# Side-chain substitutions in a minibinder against SsrA-binding protein

The target was bacterial SsrA-binding protein: MTRETTARNRKAWHDYEVLESLEVGIVLAGSEIKSIRDGRVYLTGSYAQFDDEGELWAIQMHVGEYPQARDNHDPHRPRKLLAHRRELLRLRRRVEEKGLTLIPLDVHFSRGRAKILLGLCRGKRQHDRREDMAKRDDERRMQAVMKSRRN

The starting design was an 89-residue minibinder: DEENLELLKEVYKKFVEEYGEEEVNKIIPKDYDKLSEKELAIKIGNFFMYKNINLKEFLDKYGFSEEEKEKLRKILEKYFGKIFLSRLN

In silico complex, binder last:
Amino acid sequence: MTRETTARNRKAWHDYEVLESLEVGIVLAGSEIKSIRDGRVYLTGSYAQFDDEGELWAIQMHVGEYPQARDNHDPHRPRKLLAHRRELLRLRRRVEEKGLTLIPLDVHFSRGRAKILLGLCRGKRQHDRREDMAKRDDERRMQAVMKSRRN
Amino acid sequence: DEENLELLKEVYKKFVEEYGEEEVNKIIPKDYDKLSEKELAIKIGNFFMYKNINLKEFLDKYGFSEEEKEKLRKILEKYFGKIFLSRLN
């Protein structure tokens, strides 16, 4: 089976210096897999953050609605990212360093499963200040929703 | 490693030949020769992606040996991982 990239965050390579990358899994709702396979994914402006419990989430990742689905229309819902605990702990330590953030670089399929190439990135300081404030507000809302619904 | 660092510096020189110093310096600074192997490798990899350069085609164009190409691939894989490297080809 040929791996196929369905979306690339090309702007990220202009806005950030990518220091390293890691392939991670992503938890999707049923119809989201079909939307991603159809290329209805937008990564511009997305990022990843850890919650208080150490889980990693993709924030502001747009997955377009699947035409035949009539349920939930939140294309930007936070989505849980999956990696080995060793890698998550390492990334968490790295993002505590000033100026580092986690950015989805692409979405691709591997053996029928959607995967994210996640970049550990250094951003430009003036841009980061404004984006950090907006991302913080979204994170707070996301964590509250995720805690109320988690098993 | 001194050999790895010299290879990376040769790649920088070919970037300048292809794109001009001003464009290359947006990603890789003029004092690149003072950077560590890791720092320069990171910047080289970022430049490949920034300009959307096919790794094999670029290295073939500028006459890098098969040994040099494999060595460069290993250097980039060390810092960016195998999945990133597949995006360069």
């Amino acid at each position: 089976m040929t791996r196929e990239t369905t979306a690339r965050n090309r702007k990220a390579w202009h806005d950030y210096e990518v220091l390293e990358s890691l392939e991670v899994g992503i938890v999707l709702a049923g119809s989201e897999i079909k939307s991603i396979r159809d290329g209805r994914v937008y990564l511009t402006g997305s990022y990843a953050q850890f919650d208080d419990e150490g889980e990693l989430w993709a924030i502001q990742m747009h997955v377009g609605e699947y035409p035949q689905a009539r349920d939930n229309h939140d294309p930007h819902r936070p989505r849980k990212l999956l990696a080995h605990r060793r890698e998550l702990l390492r990334l968490r330590r790295r993002v505590e360093e000033k100026g580092l953030t986690l950015i989805p670089l692409d979405v691709h399929f591997s053996r029928g499963r959607a995967k994210i190439l996640l970049g550990l990135c250094r951003g430009k300081r003036q841009h980061d200040r404004r984006e950090d404030m907006a991302k913080r507000d979204d994170e707070r809302r996301m964590q509250a929703v995720m805690k109320s619904r988690r098993n | 490693d001194e050999e790895n660092l010299e290879l990376l510096k040769e790649v920088y020189k070919k970037f300048v030949e292809e794109y001009g110093e001003e464009e290359v310096n947006k990603i890789i600074p003029k004092d690149y020769d003072k950077l560590s192997e890791k720092e320069l490798a990171i910047k080289i990899g970022n430049f490949f992606m920034y300009k959307n350069i096919n790794l094999k085609e670029f290295l073939d164009k500028y006459g890098f040996s098969e040994e040099e190409k494999e060595k460069l691939r290993k250097i980039l894989e060390k810092y960016f991982g195998k999945i990133f490297l597949s995006r360069l080809n």

The site combined a target helix bearing W13 and H14 with neighboring strands, where hydrophobic V18, L19 and L117 lay among acidic E17, E23 and D106. The binder met this surface with helices 3, 5 and 6.

All structures and effects described here came from computation, with no experimental measurement. Each candidate was made from the best design so far, called the parent, and compared with it.

## 1. I42->D

In binder helix 3, I42 rested against target E17 and L19. Substituting aspartate brought a large predicted loss, and the starting design remained the parent.

No reliable bound arrangement emerged. Aspartate probably gave up hydrophobic contact with the target's leucine while placing a negative charge beside its glutamate.

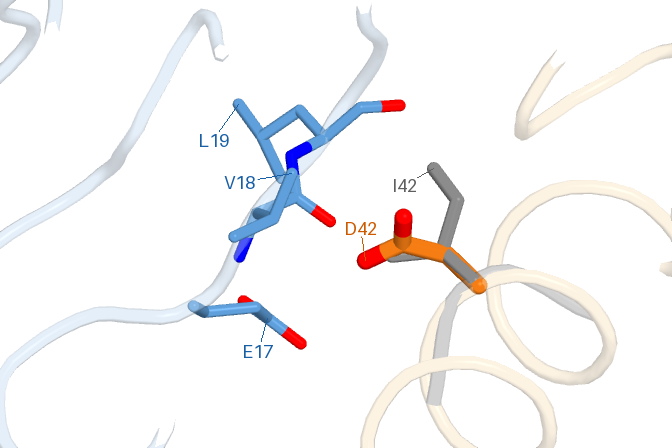
I42->D overlaid on the parent's pose, with the old side chain gray, the new one orange, and target E17, V18 and L19 blue. Dashes in these pictures mark polar contacts in a single prediction; the text goes by what most predictions agree on, which may be fewer bonds.

## 2. F84->Y

The binder's F84, in helix 6, lay against target W13. Tyrosine added only a hydroxyl, yet the predicted loss was large.

The candidate could not be placed on the target with confidence. The hydroxyl may have lacked room or a hydrogen-bond partner in these largely nonpolar surroundings.

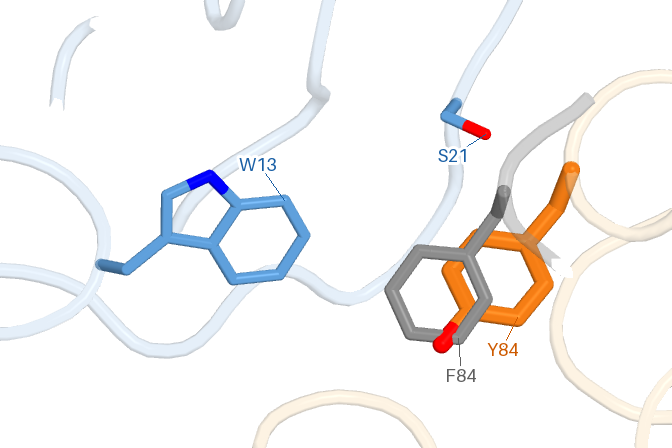
F84->Y beside target W13 and S21.

## 3. F84->L

The same binder ring, with its contact to target W13, was next exchanged for leucine. A large predicted gain made this candidate the parent.

L84 touched target W13, S21 and L117, and binder F80 also came against target W13. The smaller, branched side chain seemed to fit better between the target's helix and strands.

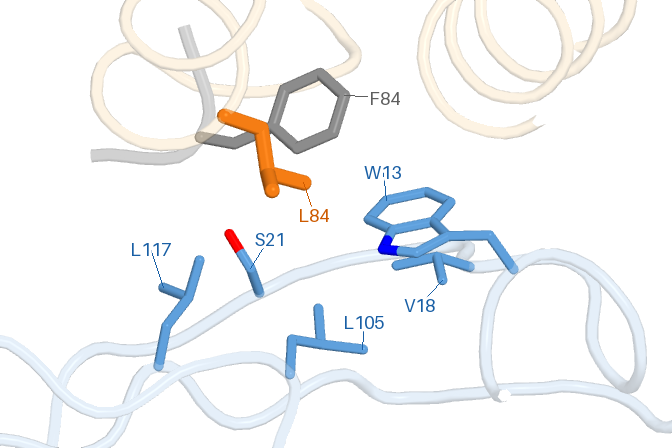
F84->L among target W13, V18, S21, L105 and L117.

## 4. I27->M

From binder helix 2, I27 only grazed target K124. Methionine produced a predicted loss and was dropped.

M27 brushed target W13 and K124 without settling against either. Such marginal contacts did not explain the result.

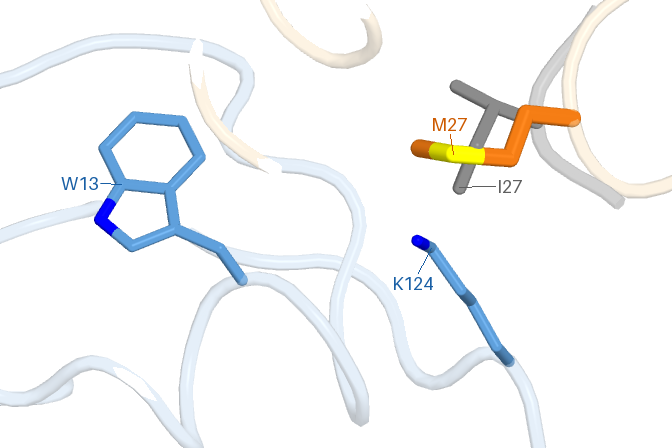
I27->M near target W13 and K124.

## 5. M49->L

M49, in binder helix 3, leaned on target W13. With leucine in its place, the design suffered a large predicted loss.

Modelling gave no dependable complex. Both residues are hydrophobic, so shape was the likely issue: methionine's longer, flexible chain can follow a tryptophan ring where branched leucine may not reach.

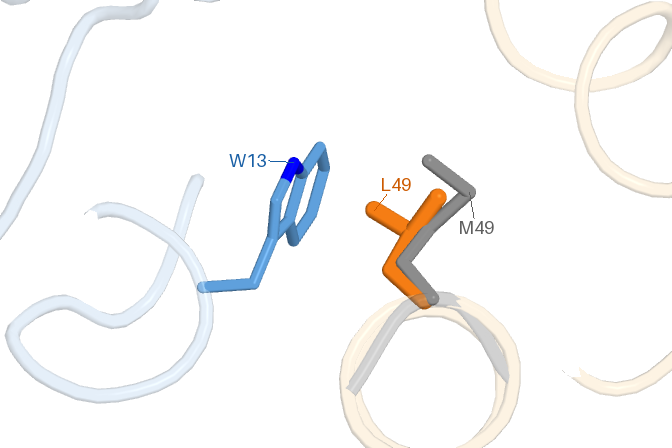
M49->L superimposed on the parent's pose, beside target W13.

## 6. I83->Y

On binder helix 6, I83 contacted target E23 and L117. Tyrosine left the prediction essentially unchanged, and the parent kept isoleucine.

Y83 met the same target residues. The position apparently had room for a ring but drew no benefit from it.

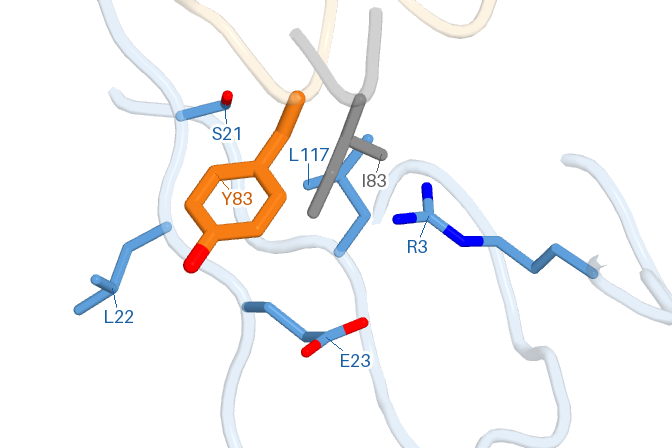
I83->Y with target R3, S21, L22, E23 and L117.

## 7. F80->Y

In the parent, F80 of binder helix 5 sat against target W13. The change to tyrosine led to a large predicted loss.

Y80 only skimmed target W13 and V18. Binder I83 lost target E23 and L117, and binder L84 also parted from target L117. New contacts appeared elsewhere: binder K26 and Y50 made backbone hydrogen bonds to target K124 and R10, respectively, and Y50 reached target W13. The hydroxyl seemed to shift the binder, at a cost to helix 6 that these additions did not repay.

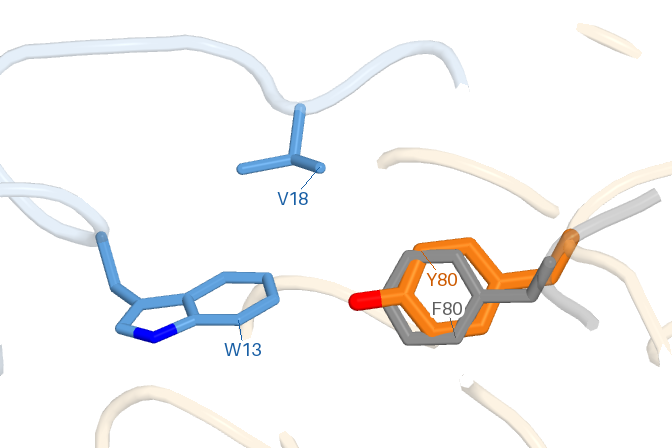
F80->Y next to target W13 and V18.

## 8. L84->M

Methionine replaced binder L84, which nestled among target W13, S21 and L117. The result was a large predicted loss.

M84 kept those partners, and binder N52 gained a hydrogen bond to target R8, so the contacts alone offered no explanation. Possibly the flexible chain filled the space less snugly than leucine.

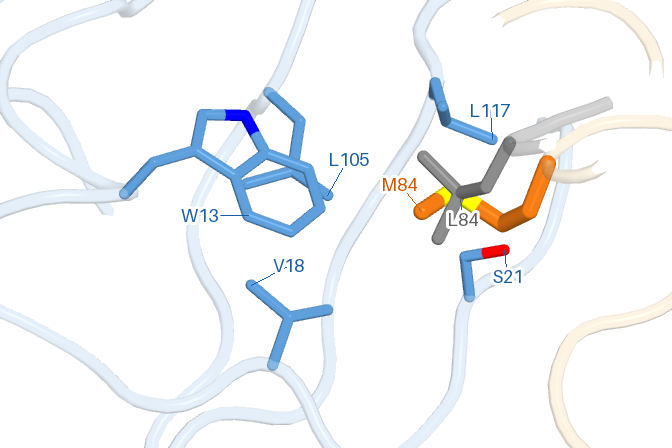
L84->M surrounded by target W13, V18, S21, L105 and L117.

## 9. L84->A

Binder L84, still touching target W13, S21 and L117, was shortened to alanine. A large predicted loss followed, and leucine stayed.

No convincing binding mode was found. A lone methyl group probably could not bridge the target's helix and strands. Together, the variants here suggested a need for both the size and the shape of leucine.

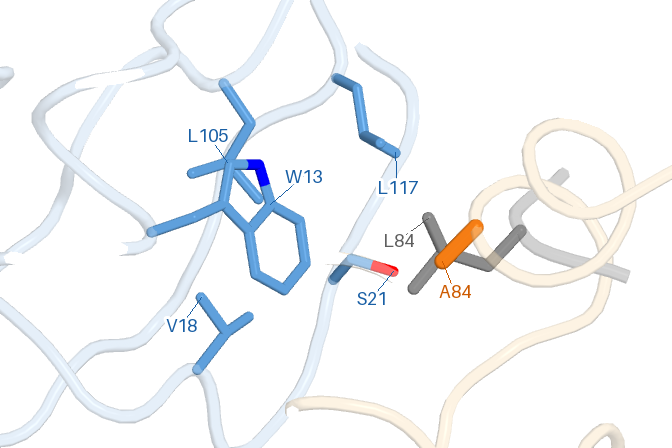
L84->A facing target W13, V18, S21, L105 and L117.

## 10. N52->D

N52, in the binder loop after helix 3, touched target R10 and hydrogen-bonded to it. Aspartate yielded a predicted gain and joined L84 in the new parent.

D52 formed a salt bridge with target R10. Aspartate has nearly the shape of asparagine, so it likely added charge attraction with little rearrangement. Here it faced a positive partner, whereas at binder position 42 it had been introduced beside a negative one.

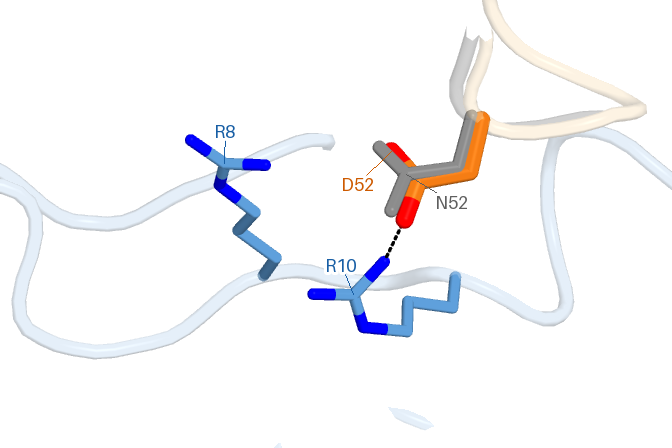
N52->D alongside target R8 and R10.

## 11. Y50->M

The binder's Y50, in helix 3, rested on target H14. Exchanging it for methionine gave a predicted loss.

M50 touched both target W13 and H14. The extra neighbor apparently did not make up for removing a broad aromatic surface from the histidine.

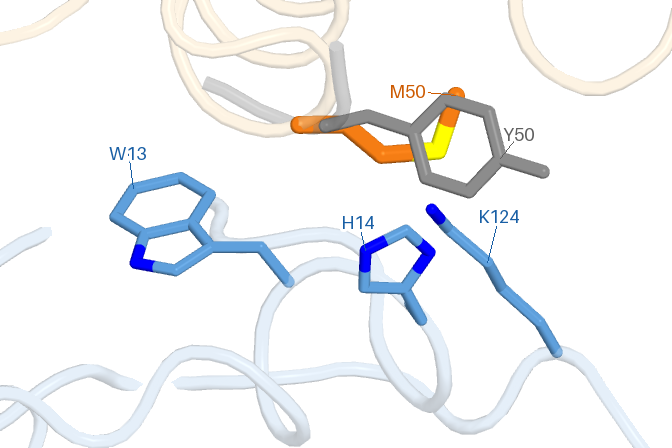
Y50->M near target W13, H14 and K124.

## 12. M49->E

This candidate put glutamate in place of binder M49, a packing partner of target W13. It showed a large predicted loss.

Its position on the target was uncertain. Glutamate has similar reach to methionine, but drawing a charge out of water and against tryptophan was probably costly. With the leucine result, this pointed to a need for both reach and nonpolar character.

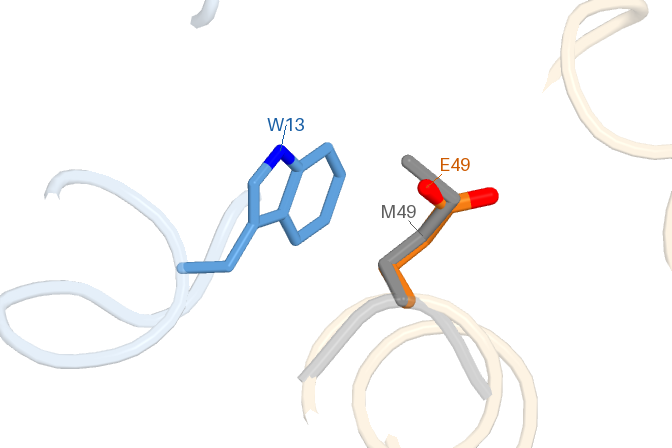
M49->E laid over the parent's pose, next to target W13.

## 13. F80->M

Binder F80, whose ring met target W13, became methionine. The outcome was a predicted loss, so phenylalanine was retained.

M80 still touched target W13 and made a backbone hydrogen bond to target S21, leaving no obvious cause among the contacts. Since tyrosine had also fared poorly, the position may have suited a rigid ring without a polar tip.

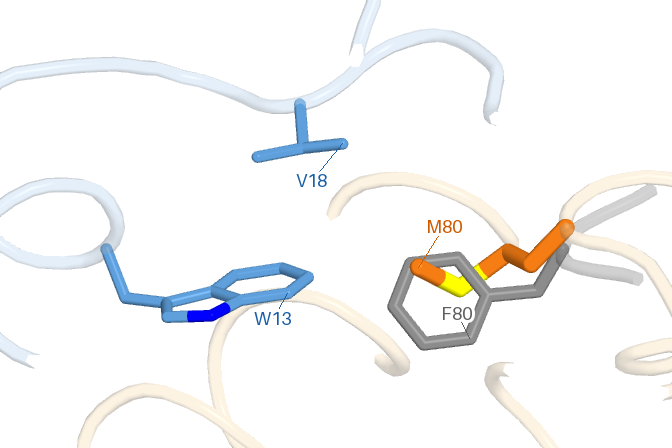
F80->M with target W13 and V18.

## 14. S86->F

In binder helix 6, S86 made only glancing contact with target M1. Phenylalanine registered a predicted loss.

F86 merely brushed target M1 and T2. Chain ends are often mobile, and this one probably offered little shelter for a large hydrophobic ring.

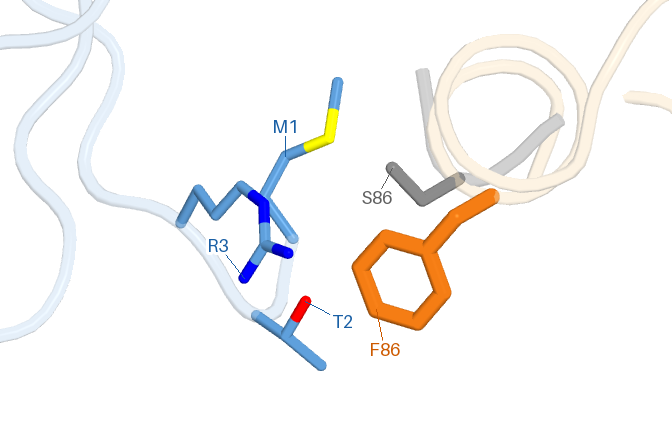
S86->F by target M1, T2 and R3.

## 15. K43->R

K43, on binder helix 3, formed a salt bridge with target E17. Although arginine preserved the charge, it caused a large predicted loss.

R43 kept the bridge and also pressed against target E17, while binder N46 lost its contact with that glutamate. The bulkier charged group may have disturbed its neighbor's fit.

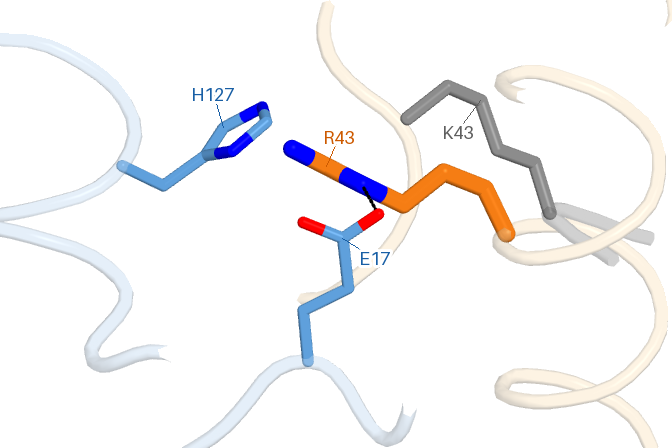
K43->R with target E17 and H127.

## 16. N46->I

N46 of binder helix 3 lay among target W13, E17 and V18 and hydrogen-bonded to the backbone of V18. For isoleucine, the predicted loss was large.

No trustworthy complex was obtained. Isoleucine's side chain cannot form hydrogen bonds, so the substitution likely removed an anchor to the target strand.

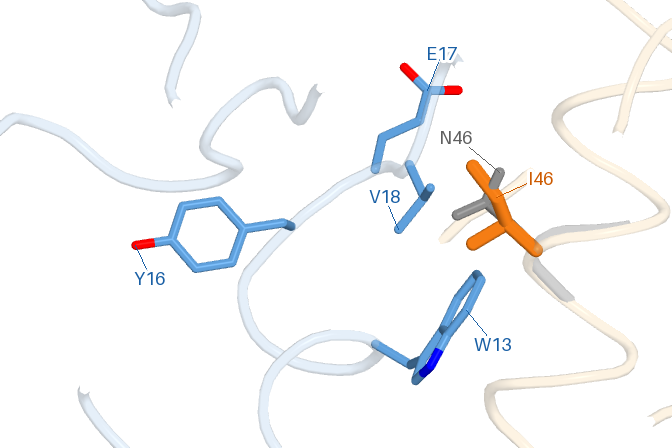
N46->I overlaid on the parent's pose, with target W13, Y16, E17 and V18.

## 17. Y50->L

Leucine took the place of binder Y50, which lay against target H14. A predicted loss left the parent as it was.

Like methionine, L50 contacted target W13 and H14. Their shared outcome suggested that hydrophobicity alone could not replace tyrosine's ring or hydroxyl.

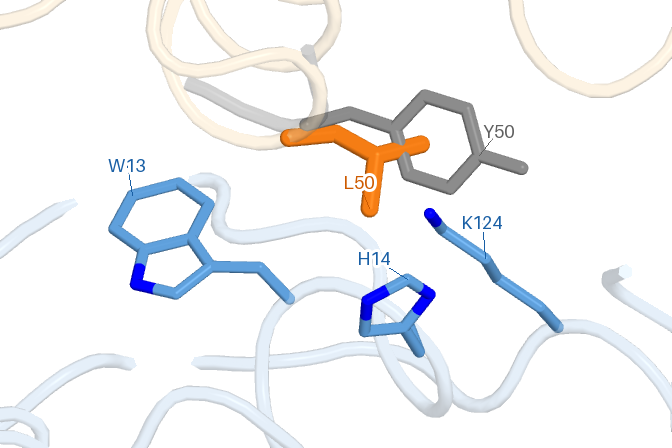
Y50->L with the parent laid onto the candidate's pose, near target W13, H14 and K124.

## 18. G45->L

G45, in binder helix 3, had no consistent contact with the target. Leucine delivered a predicted gain and was carried forward.

L45 settled against target W13. Binder F80 left that tryptophan for target L19 and E20, binder Y50 gained a backbone hydrogen bond to target H14, and binder L84 lost contact with target S21. Leucine probably filled unused space beside the tryptophan, and it may also have steadied the helix, since glycine is a poor helix former.

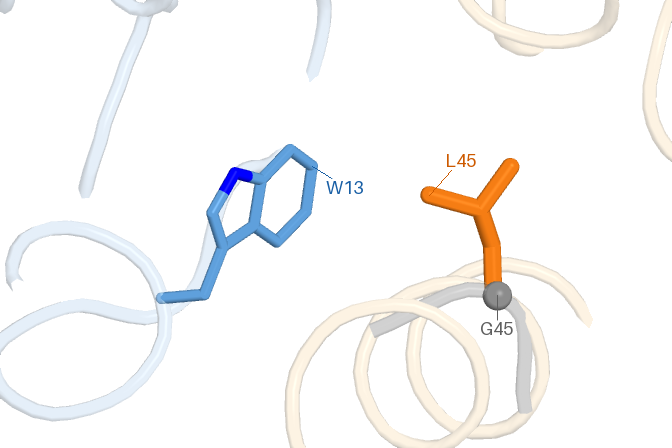
G45->L beside target W13.

## What the predictions favor against this target

The best design combined G45->L + N52->D + F84->L, with a confidently modelled interface and a large predicted gain over the start.

Its sequence was: DEENLELLKEVYKKFVEEYGEEEVNKIIPKDYDKLSEKELAIKILNFFMYKDINLKEFLDKYGFSEEEKEKLRKILEKYFGKILLSRLN

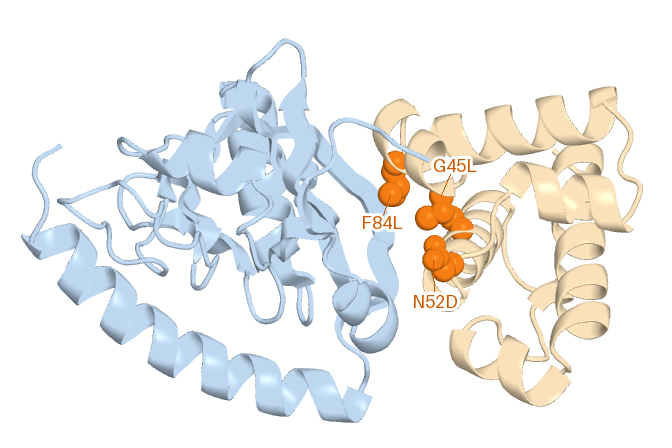
The final complex, with the target pale blue, the binder pale orange, and the side chains from G45->L + N52->D + F84->L as orange spheres.

The predictions favored closely fitted hydrophobic side chains around target W13: leucine at binder positions 45 and 84, and methionine at 49. Nearby, they preferred aromatic residues, with binder Y50 on target H14 and binder F80 on target L19 and E20. Binder I42 supplied nonpolar contact with target E17 and L19, while position 83 accepted isoleucine or tyrosine against target E23 and L117.

Among polar contacts, they favored binder N46 on the backbone of target V18, binder K43 opposite target E17, and binder D52 opposite target R10. Binder R87 also formed a salt bridge with target D106 and a hydrogen bond to target H108, though it was never varied.

The predictions argued against acids at binder positions 42 and 49, added hydroxyls at 80 and 84, a hydrophobic replacement at 46, and longer nonpolar side chains at peripheral 27 and 86. Even conservative exchanges at binder positions 43, 49 and 84 carried large predicted losses, so the favored side chains matched the local shape as well as the chemistry.